Designing a minibinder against a Pseudomonas tail fiber assembly protein

The binder covers a long, partly hydrophobic helical face of this Pseudomonas tail fiber assembly protein, along with a short strand and nearby loops. The binder has 88 residues and meets this surface mainly through its third and fourth helices and an earlier loop. All structures and binding outcomes here come from computation, and none has been measured.

Target sequence: MIYGGYAVRKDGQGWRSVDGSEADPENKDWIYPDYETEEFSQDTPPIPIASPEEILAAANSHRDMLLTFATLRVNPLQDAVDLEEATEADIASLKNWKKYRVLVNRVTDQAAYPHTIVWPPQPSE

Starting binder sequence: SSKEELEKLIKDLKRIYRGEREIRKLLKRIKELAEKSKELRELAIIFLSMILDAYGIPGPGPFGVIVAIKNLKLAIYILEKEKKAESQ

A model of the two together, with the target as the first chain:
Amino acid sequence: MIYGGYAVRKDGQGWRSVDGSEADPENKDWIYPDYETEEFSQDTPPIPIASPEEILAAANSHRDMLLTFATLRVNPLQDAVDLEEATEADIASLKNWKKYRVLVNRVTDQAAYPHTIVWPPQPSE
Amino acid sequence: SSKEELEKLIKDLKRIYRGEREIRKLLKRIKELAEKSKELRELAIIFLSMILDAYGIPGPGPFGVIVAIKNLKLAIYILEKEKKAESQ
């Protein structure tokens, strides 16, 4: 048995990583190739050419996760300001996270979006 | 319950990506982080829901696996940052 590797579809329609080249009778969750439709490979298969729609969706998904993160950092800090409980550090952090959120939102304005993206640096904590 | 919702999301992602080994490993780490607090569990649900919603494009092919791995790693990064903030 070879540990790790890939199950590569014989029809050329994809691949997935597996736990090994064959079944492990002691592990019922063990993933290995379905040899009716797949072949085993130790080498990482080439990355397929993604469609424009796939590239755009991937970029949008990543951006949405960063916007969610920034919002989670902004909301409690904004609450502290609204309740007049914010420290000077809270106010500075709020400004930095809001600025980050604006820059993340605007990555779609970059000329090479979604193919090449310069992600803004995350604020320090 | 949020515990049941998290388990369903993990099962659905494993099924969609056919139990792909790296994705299984990353989902295990997210489950571990989600057990640290209710707040981390709710955040994990948000991220796994977002990853699942993107399934139709790019889908479960090799590019979709690459994107899912990238997004799962980002989710783990954020969860670890939030865990550290909770302890301070």
């Amino acid at each position: 048995m070879i540990y790790g590797g890939y199950a590569v579809r014989k029809d050329g329609q994809g691949w997935r990583s597996v736990d090994g080249s064959e079944a492990d009778p002691e592990n019922k969750d063990w993933i290995y190739p379905d040899y009716e439709t797949e072949e085993f490979s130790q080498d990482t298969p080439p990355i397929p050419i993604a469609s424009p729609e796939e590239i755009l969706a991937a970029a949008n998904s990543h951006r949405d996760m960063l916007l969610t993160f920034a919002t989670l950092r902004v909301n409690p800090l904004q609450d502290a300001v609204d309740l007049e409980e914010a420290t000077e550090a809270d106010i500075a952090s709020l400004k930095n996270w809001k600025k980050y959120r604006v820059l993340v939102n605007r990555v779609t304005d970059q000329a090479a979006y979604p193919h090449t993206i310069v992600w803004p640096p995350q604020p320090s904590e | 319950s949020s515990k049941e919702e998290l388990e369903k999301l993990i099962k659905d992602l494993k099924r969609i990506y056919r139990g792909e080994r790296e994705i299984r490993k990353l989902l295990k780490r997210i489950k571990e982080l989600a057990e640290k607090s209710k707040e981390l569990r709710e955040l994990a649900i948000i991220f796994l829901s977002m990853i699942l919603d993107a399934y139709g494009i790019p889908g479960p092919g090799p590019f979709g696996v690459i994107v899912a791995i990238k997004n799962l790693k980002l989710a783990i990064y954020i969860l670890e940052k939030e865990k550290k903030a909770e302890s301070q």

Mutations are always in the binder. Each variant is compared with its parent, the best design up to that point.

1. Q: Binder P62, in helix 4, rests against target G14, W15 and P48. Is the P62A variant predicted to bind more tightly than the parent? A: No; predicted binding is far weaker. Alanine retains only W15, the binder shifts, and its E20 loses contacts with the target strand. Proline may help seat this end of the helix in the starting design.

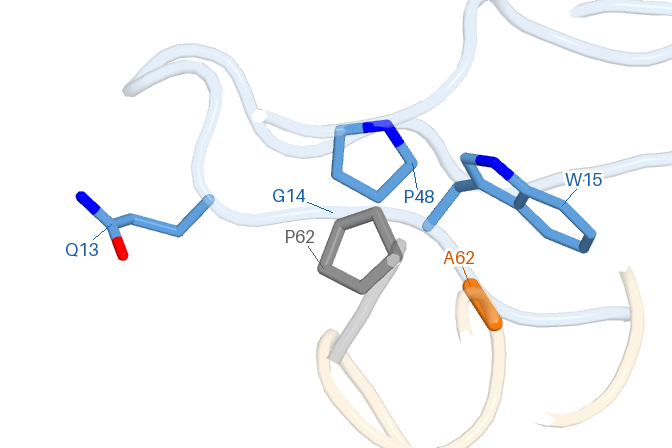
P62A near target G14, W15 and P48, with the old side chain gray, the new one orange and target residues blue. The close-ups each come from a single predicted structure, whose polar contacts are dashed; the discussion ignores those that don't recur across predictions.

2. Q: Binder R21, in helix 2, hydrogen-bonds to target S17 through the backbone and lies against S17, V18 and D19. Is R21M predicted to be beneficial, detrimental or neutral? A: Strongly detrimental. The variant cannot be placed reliably on the target. Methionine is long but uncharged, so arginine's charge near the acidic D19 may matter.

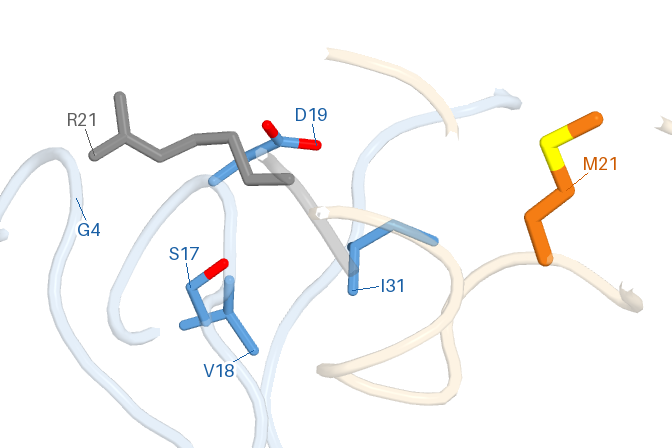
R21M, overlaid on the parent's pose, near target S17, V18 and D19.

3. Q: Binder F63, in helix 4, nestles among target A50, E54, I55 and A58. Is F63L expected to hold onto the target as well as before? A: No, it is expected to hold on far less well. Leucine reaches A50 and E54 but loses I55 and A58, and some strand contacts disappear too. This hollow probably needs the ring's bulk.

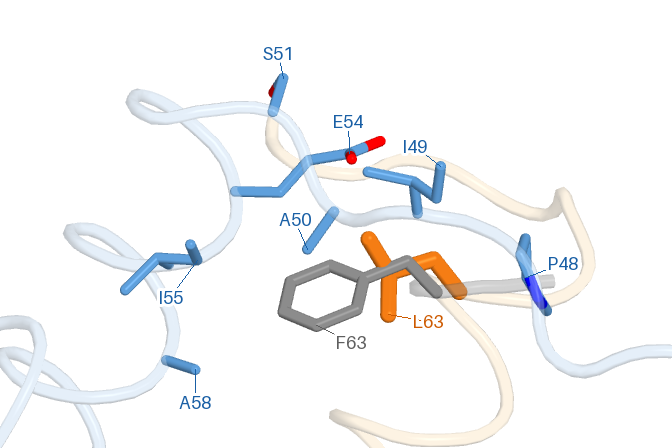
F63L among target A50, E54, I55 and A58.

4. Q: R21I replaces the binder arginine beside target S17, V18 and D19 with a branched hydrophobe. Is it predicted to bind more tightly? A: No; predicted binding is far weaker. Again no dependable placement emerges. The shared result with methionine suggests that hydrophobic contact cannot replace arginine's polar tip.

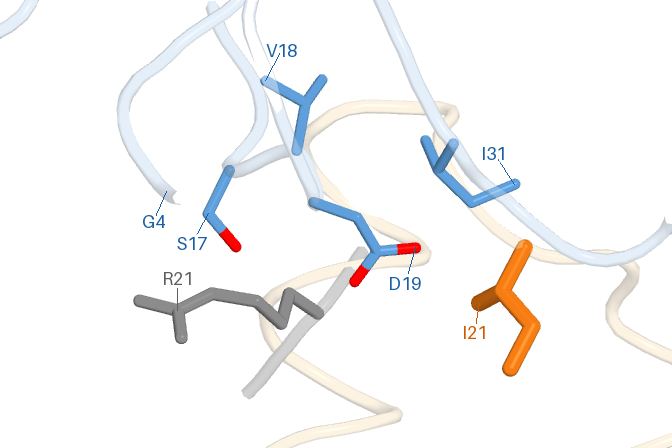
R21I, overlaid on the parent's pose, near target S17, V18 and D19.

5. Q: Binder loop residue R18 touches target R16, hydrogen-bonds to it through the backbone and forms a salt bridge with E38, while lying near the positive charges of R9 and R16. Binder R21 contacts target S17 through D19. Which prediction fits R18Y+R21Y: beneficial, detrimental or neutral? A: Strongly detrimental. The binding arrangement becomes uncertain. Losing R21 could suffice, given the earlier substitutions, but this pair cannot separate the effects.

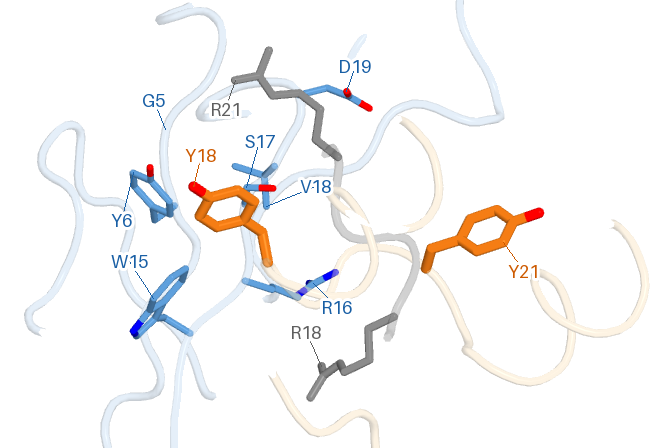
R18Y+R21Y, overlaid on the parent's pose, near target R16, S17, V18 and D19.

6. Q: In binder helix 4, N71 hydrogen-bonds to target S61 and touches M65, while Y77 hydrogen-bonds to and rests on target Q122. Is N71D+Y77P expected to hold on as well? A: No, its predicted hold is weaker. Aspartate keeps asparagine's contacts, but proline makes no lasting contact with the target. Proline may distort the helix, or the new charge may be poorly accommodated; neither mutation is tested alone.

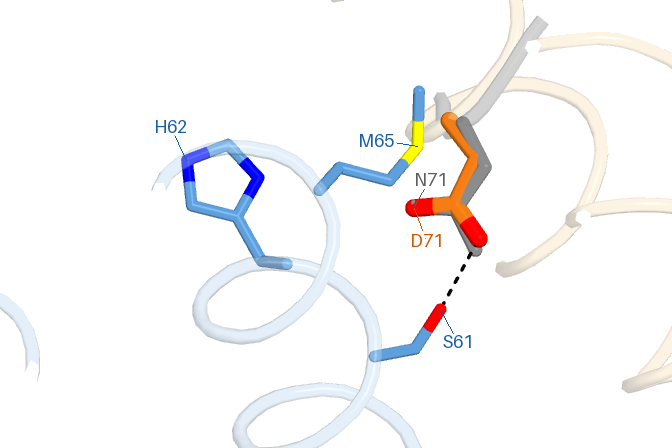
N71D beside target S61, H62 and M65.

7. Q: Binder P58, in helix 3, touches target E54, and binder P62 touches target G14, W15 and P48. Is P58I+P62A predicted to bind more tightly? A: Yes, it is predicted to bind more tightly, and it becomes the parent. Isoleucine spans target E54, A57 and A58, while alanine touches W15 and P48. Since P62A alone fares much worse, P58I makes the difference in this background, probably by covering the target's small alanines. Whether P62A adds anything is unknown.

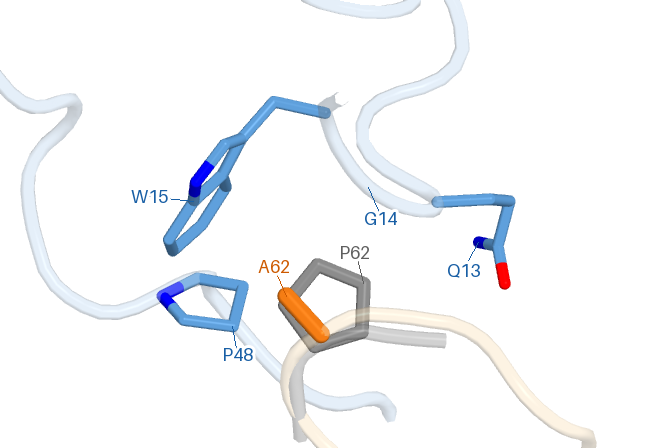
P62A, from the paired mutation, near target G14, W15 and P48.

8. Q: Binder I57, in helix 3, lies against target E53 and A57. Is I57W predicted to be beneficial, detrimental or neutral? A: Detrimental. Tryptophan keeps target A57 but loses E53. Its broad, rigid ring probably fits this stretch of helix less snugly than isoleucine does.

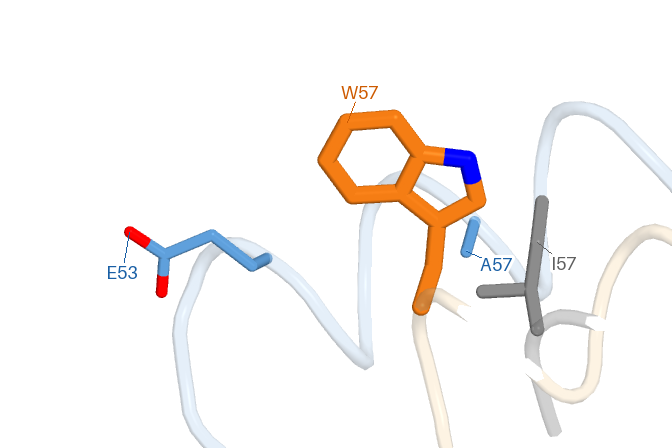
I57W beside target E53 and A57.

9. Q: In binder helix 4, I78 touches target F69, while E82 touches target L72 and forms a salt bridge with R73. Is I78L+E82Y expected to hold on as well? A: Yes, about as well, so the parent stays. Leucine meets L66 and F69, and tyrosine also meets F69. The salt bridge disappears, as does binder Y77's hydrogen bond to target Q122. Added hydrophobic contact may offset these losses, or the polar bonds may contribute little.

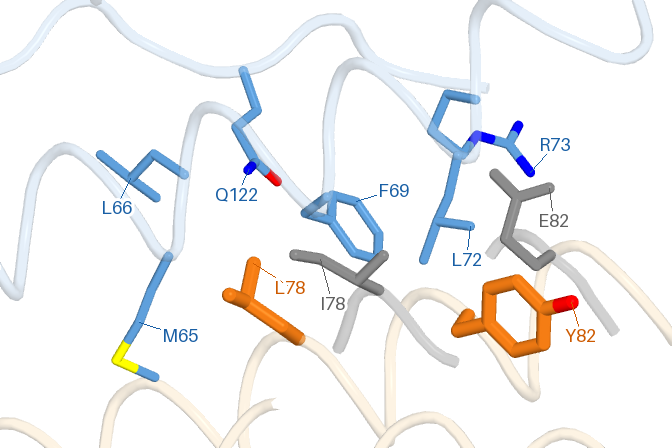
I78L+E82Y near target L66, F69, L72 and R73.

10. Q: Binder F47, in helix 3, covers target M65 and T68. Is F47M predicted to bind more tightly? A: No, predicted binding is essentially unchanged. Methionine keeps M65 and gives up T68, while binder Y77 gains contact with target F69. A hydrophobic side chain against M65 seems sufficient, even without a ring.

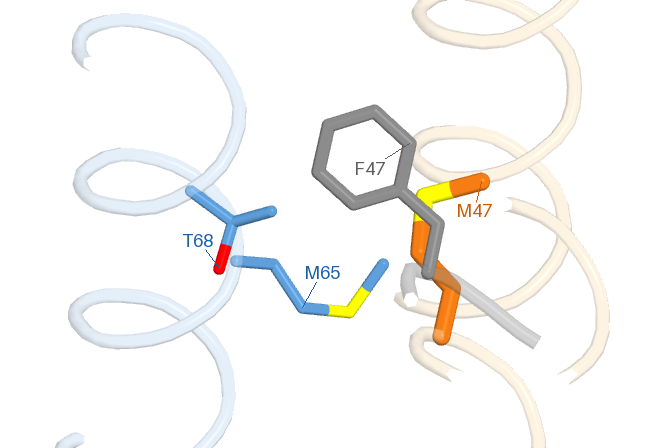
F47M beside target M65 and T68.

11. Q: Binder G61, in a loop, makes no consistent contact with the target. Which prediction fits G61E: beneficial, detrimental or neutral? A: Neutral. Glutamate forms a salt bridge with target R9, yet brings no clear gain. Such a pair competes with water, which may cancel its benefit.

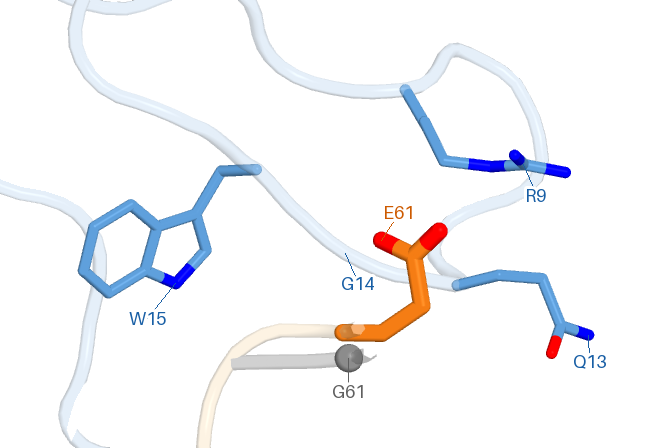
G61E near target R9, Q13, G14 and W15, with the parent overlaid on the new pose.

12. Q: Binder M50, in helix 3, rests against target D64 and M65. Is M50I expected to hold on as well? A: Yes, and it is predicted to hold on even better, so it becomes the parent. Isoleucine keeps both partners and adds target S61. Its branched, less flexible side chain probably fills the space more closely, with less freedom to lose on binding.

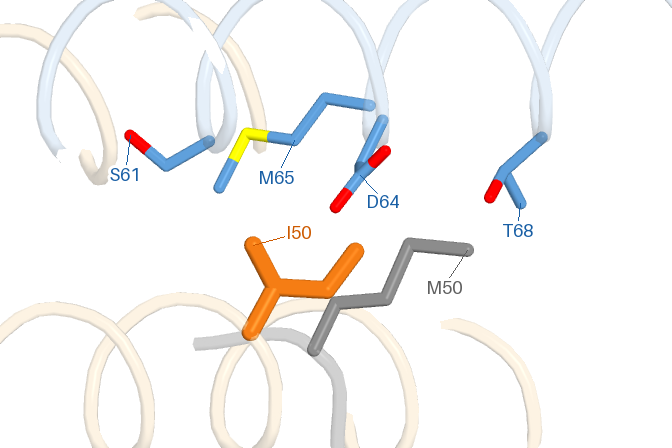
M50I beside target S61, D64 and M65.

13. Q: In the current parent, binder R18 touches target D29. Is R18Y predicted to bind more tightly? A: No, predicted binding is essentially unchanged. Tyrosine instead lies against target R16 and forms a backbone hydrogen bond with it. This tolerance points toward R21Y as the problem in variant 5, although the parent has since changed.

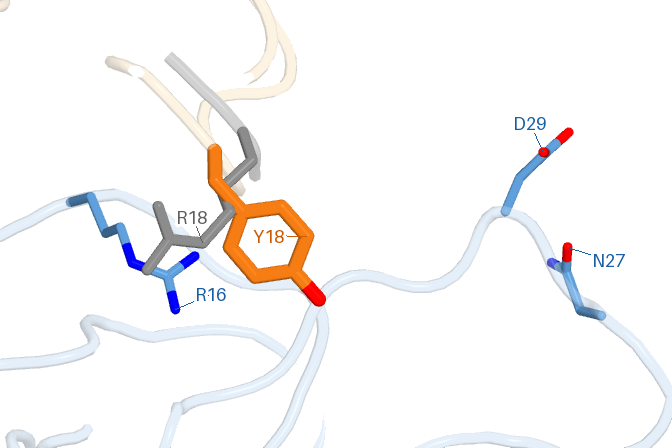
R18Y near target R16, N27 and D29.

14. Q: Binder loop residue E20 lies against target R16 and hydrogen-bonds to the backbone of S17. Is E20F predicted to be beneficial, detrimental or neutral? A: Strongly detrimental. Phenylalanine finds no lasting partner, the binder moves, and its A62 loses target W15. The ring cannot replace glutamate's hydrogen bond, which probably helps anchor the loop to the strand.

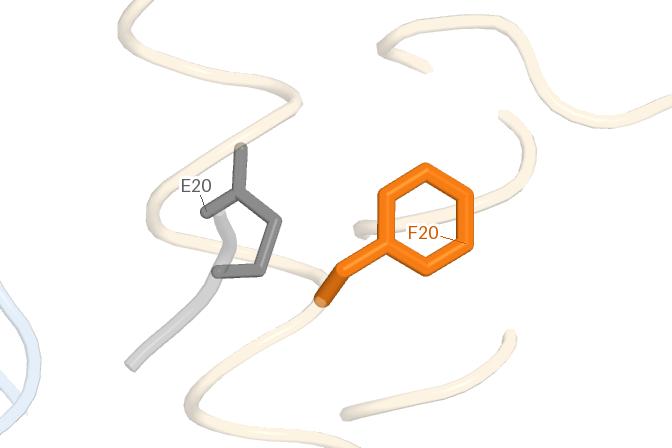
E20F, with the parent overlaid on the new pose and no target residue close enough to draw.

15. Q: Binder K81, in helix 4, only grazes target R73, Q122 and E125. Is K81S expected to hold on as well? A: Yes, about as well. Serine hydrogen-bonds to R73, and binder E82 gains contact with target L72. These peripheral interactions seem worth little.

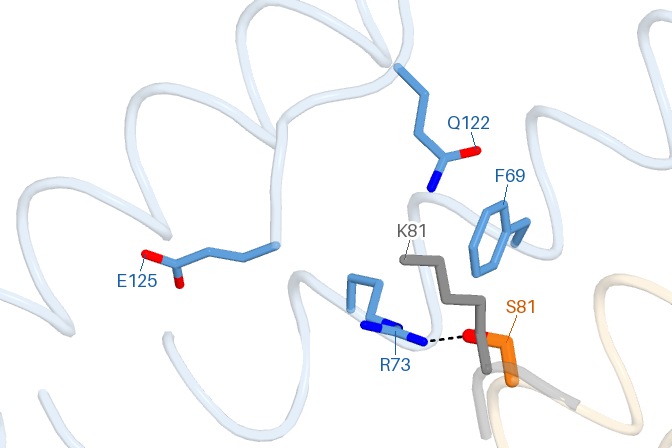
K81S near target R73, Q122 and E125.

16. Q: K81A shortens the same binder lysine, loosely touching target R73, Q122 and E125, to a methyl group. Is it predicted to bind more tightly? A: No, predicted binding is essentially unchanged. Alanine just brushes R73, and binder E82 again meets target L72. Lysine, serine and alanine fare alike, suggesting that neither charge nor hydrogen bonding matters much here.

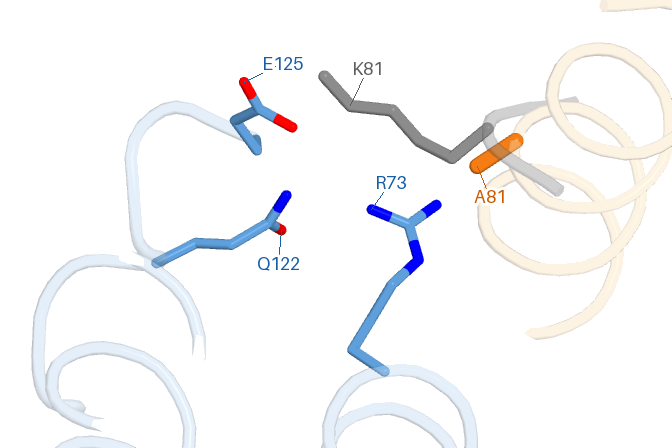
K81A near target R73, Q122 and E125.

17. Q: Binder I58 covers target E54, A57 and A58. Which prediction fits I58H: beneficial, detrimental or neutral? A: Strongly detrimental. Histidine keeps the alanines and hydrogen-bonds to target S61, but loses E54. Binder I50 also loses target D64, and binder F63 loses target I55. A polar ring over this nonpolar patch seems to loosen the surrounding fit, outweighing the new bond.

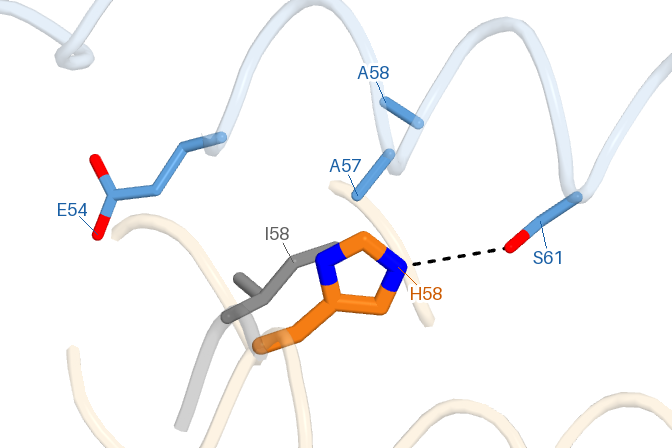
I58H beside target E54, A57, A58 and S61.

18. Q: Binder F47 covers target M65 and T68, and binder I78 touches target F69. Is F47L+I78L expected to hold on as well? A: Yes, about as well, so the parent stays. L47 keeps M65 but loses T68, L78 meets M65 and F69, and binder Y77's hydrogen bond to target Q122 disappears. Together with variants 9 and 10, this suggests that both positions accept several hydrophobic shapes.

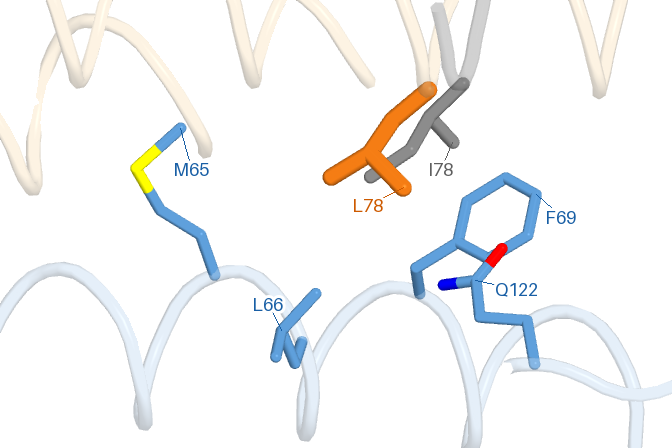
I78L, from the paired mutation, near target M65, L66 and F69.

The best design overall is variant 12, carrying M50I+P58I+P62A. It is predicted to bind far better than the starting design, and its interface is modelled with confidence.

Final binder sequence: SSKEELEKLIKDLKRIYRGEREIRKLLKRIKELAEKSKELRELAIIFLSIILDAYGIIGPGAFGVIVAIKNLKLAIYILEKEKKAESQ

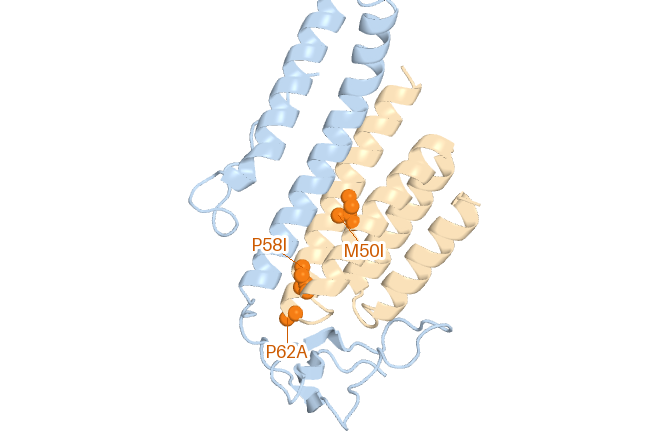
The final complex, with the target pale blue, the binder pale orange and side chains that differ from the start as orange spheres.

The predictions favor closely fitting hydrophobic side chains along the target helix from E53 to M65: isoleucine at binder positions 50, 57 and 58, and phenylalanine at 63. Shape matters, since tryptophan at 57, histidine at 58 and leucine at 63 all weaken predicted binding. Alanine at binder position 62 is supported only alongside isoleucine at 58.

At the target's R16 to D19 stretch, the predictions favor keeping binder E20 and R21 and avoiding hydrophobic or aromatic replacements. They also argue against combining aspartate at binder position 71 with proline at 77. Binder L43, V67 and L74 contact the target helix but remain untested.

Binder positions 47 and 78 accept the alternative hydrophobes tried against target M65 and F69, and positions 18, 61, 81 and 82 also appear tolerant. Extra salt bridges or hydrogen bonds at the edges bring no clear predicted gain. The gains accompany closer hydrophobic coverage of the target helix, with binder E20 and R21 retained.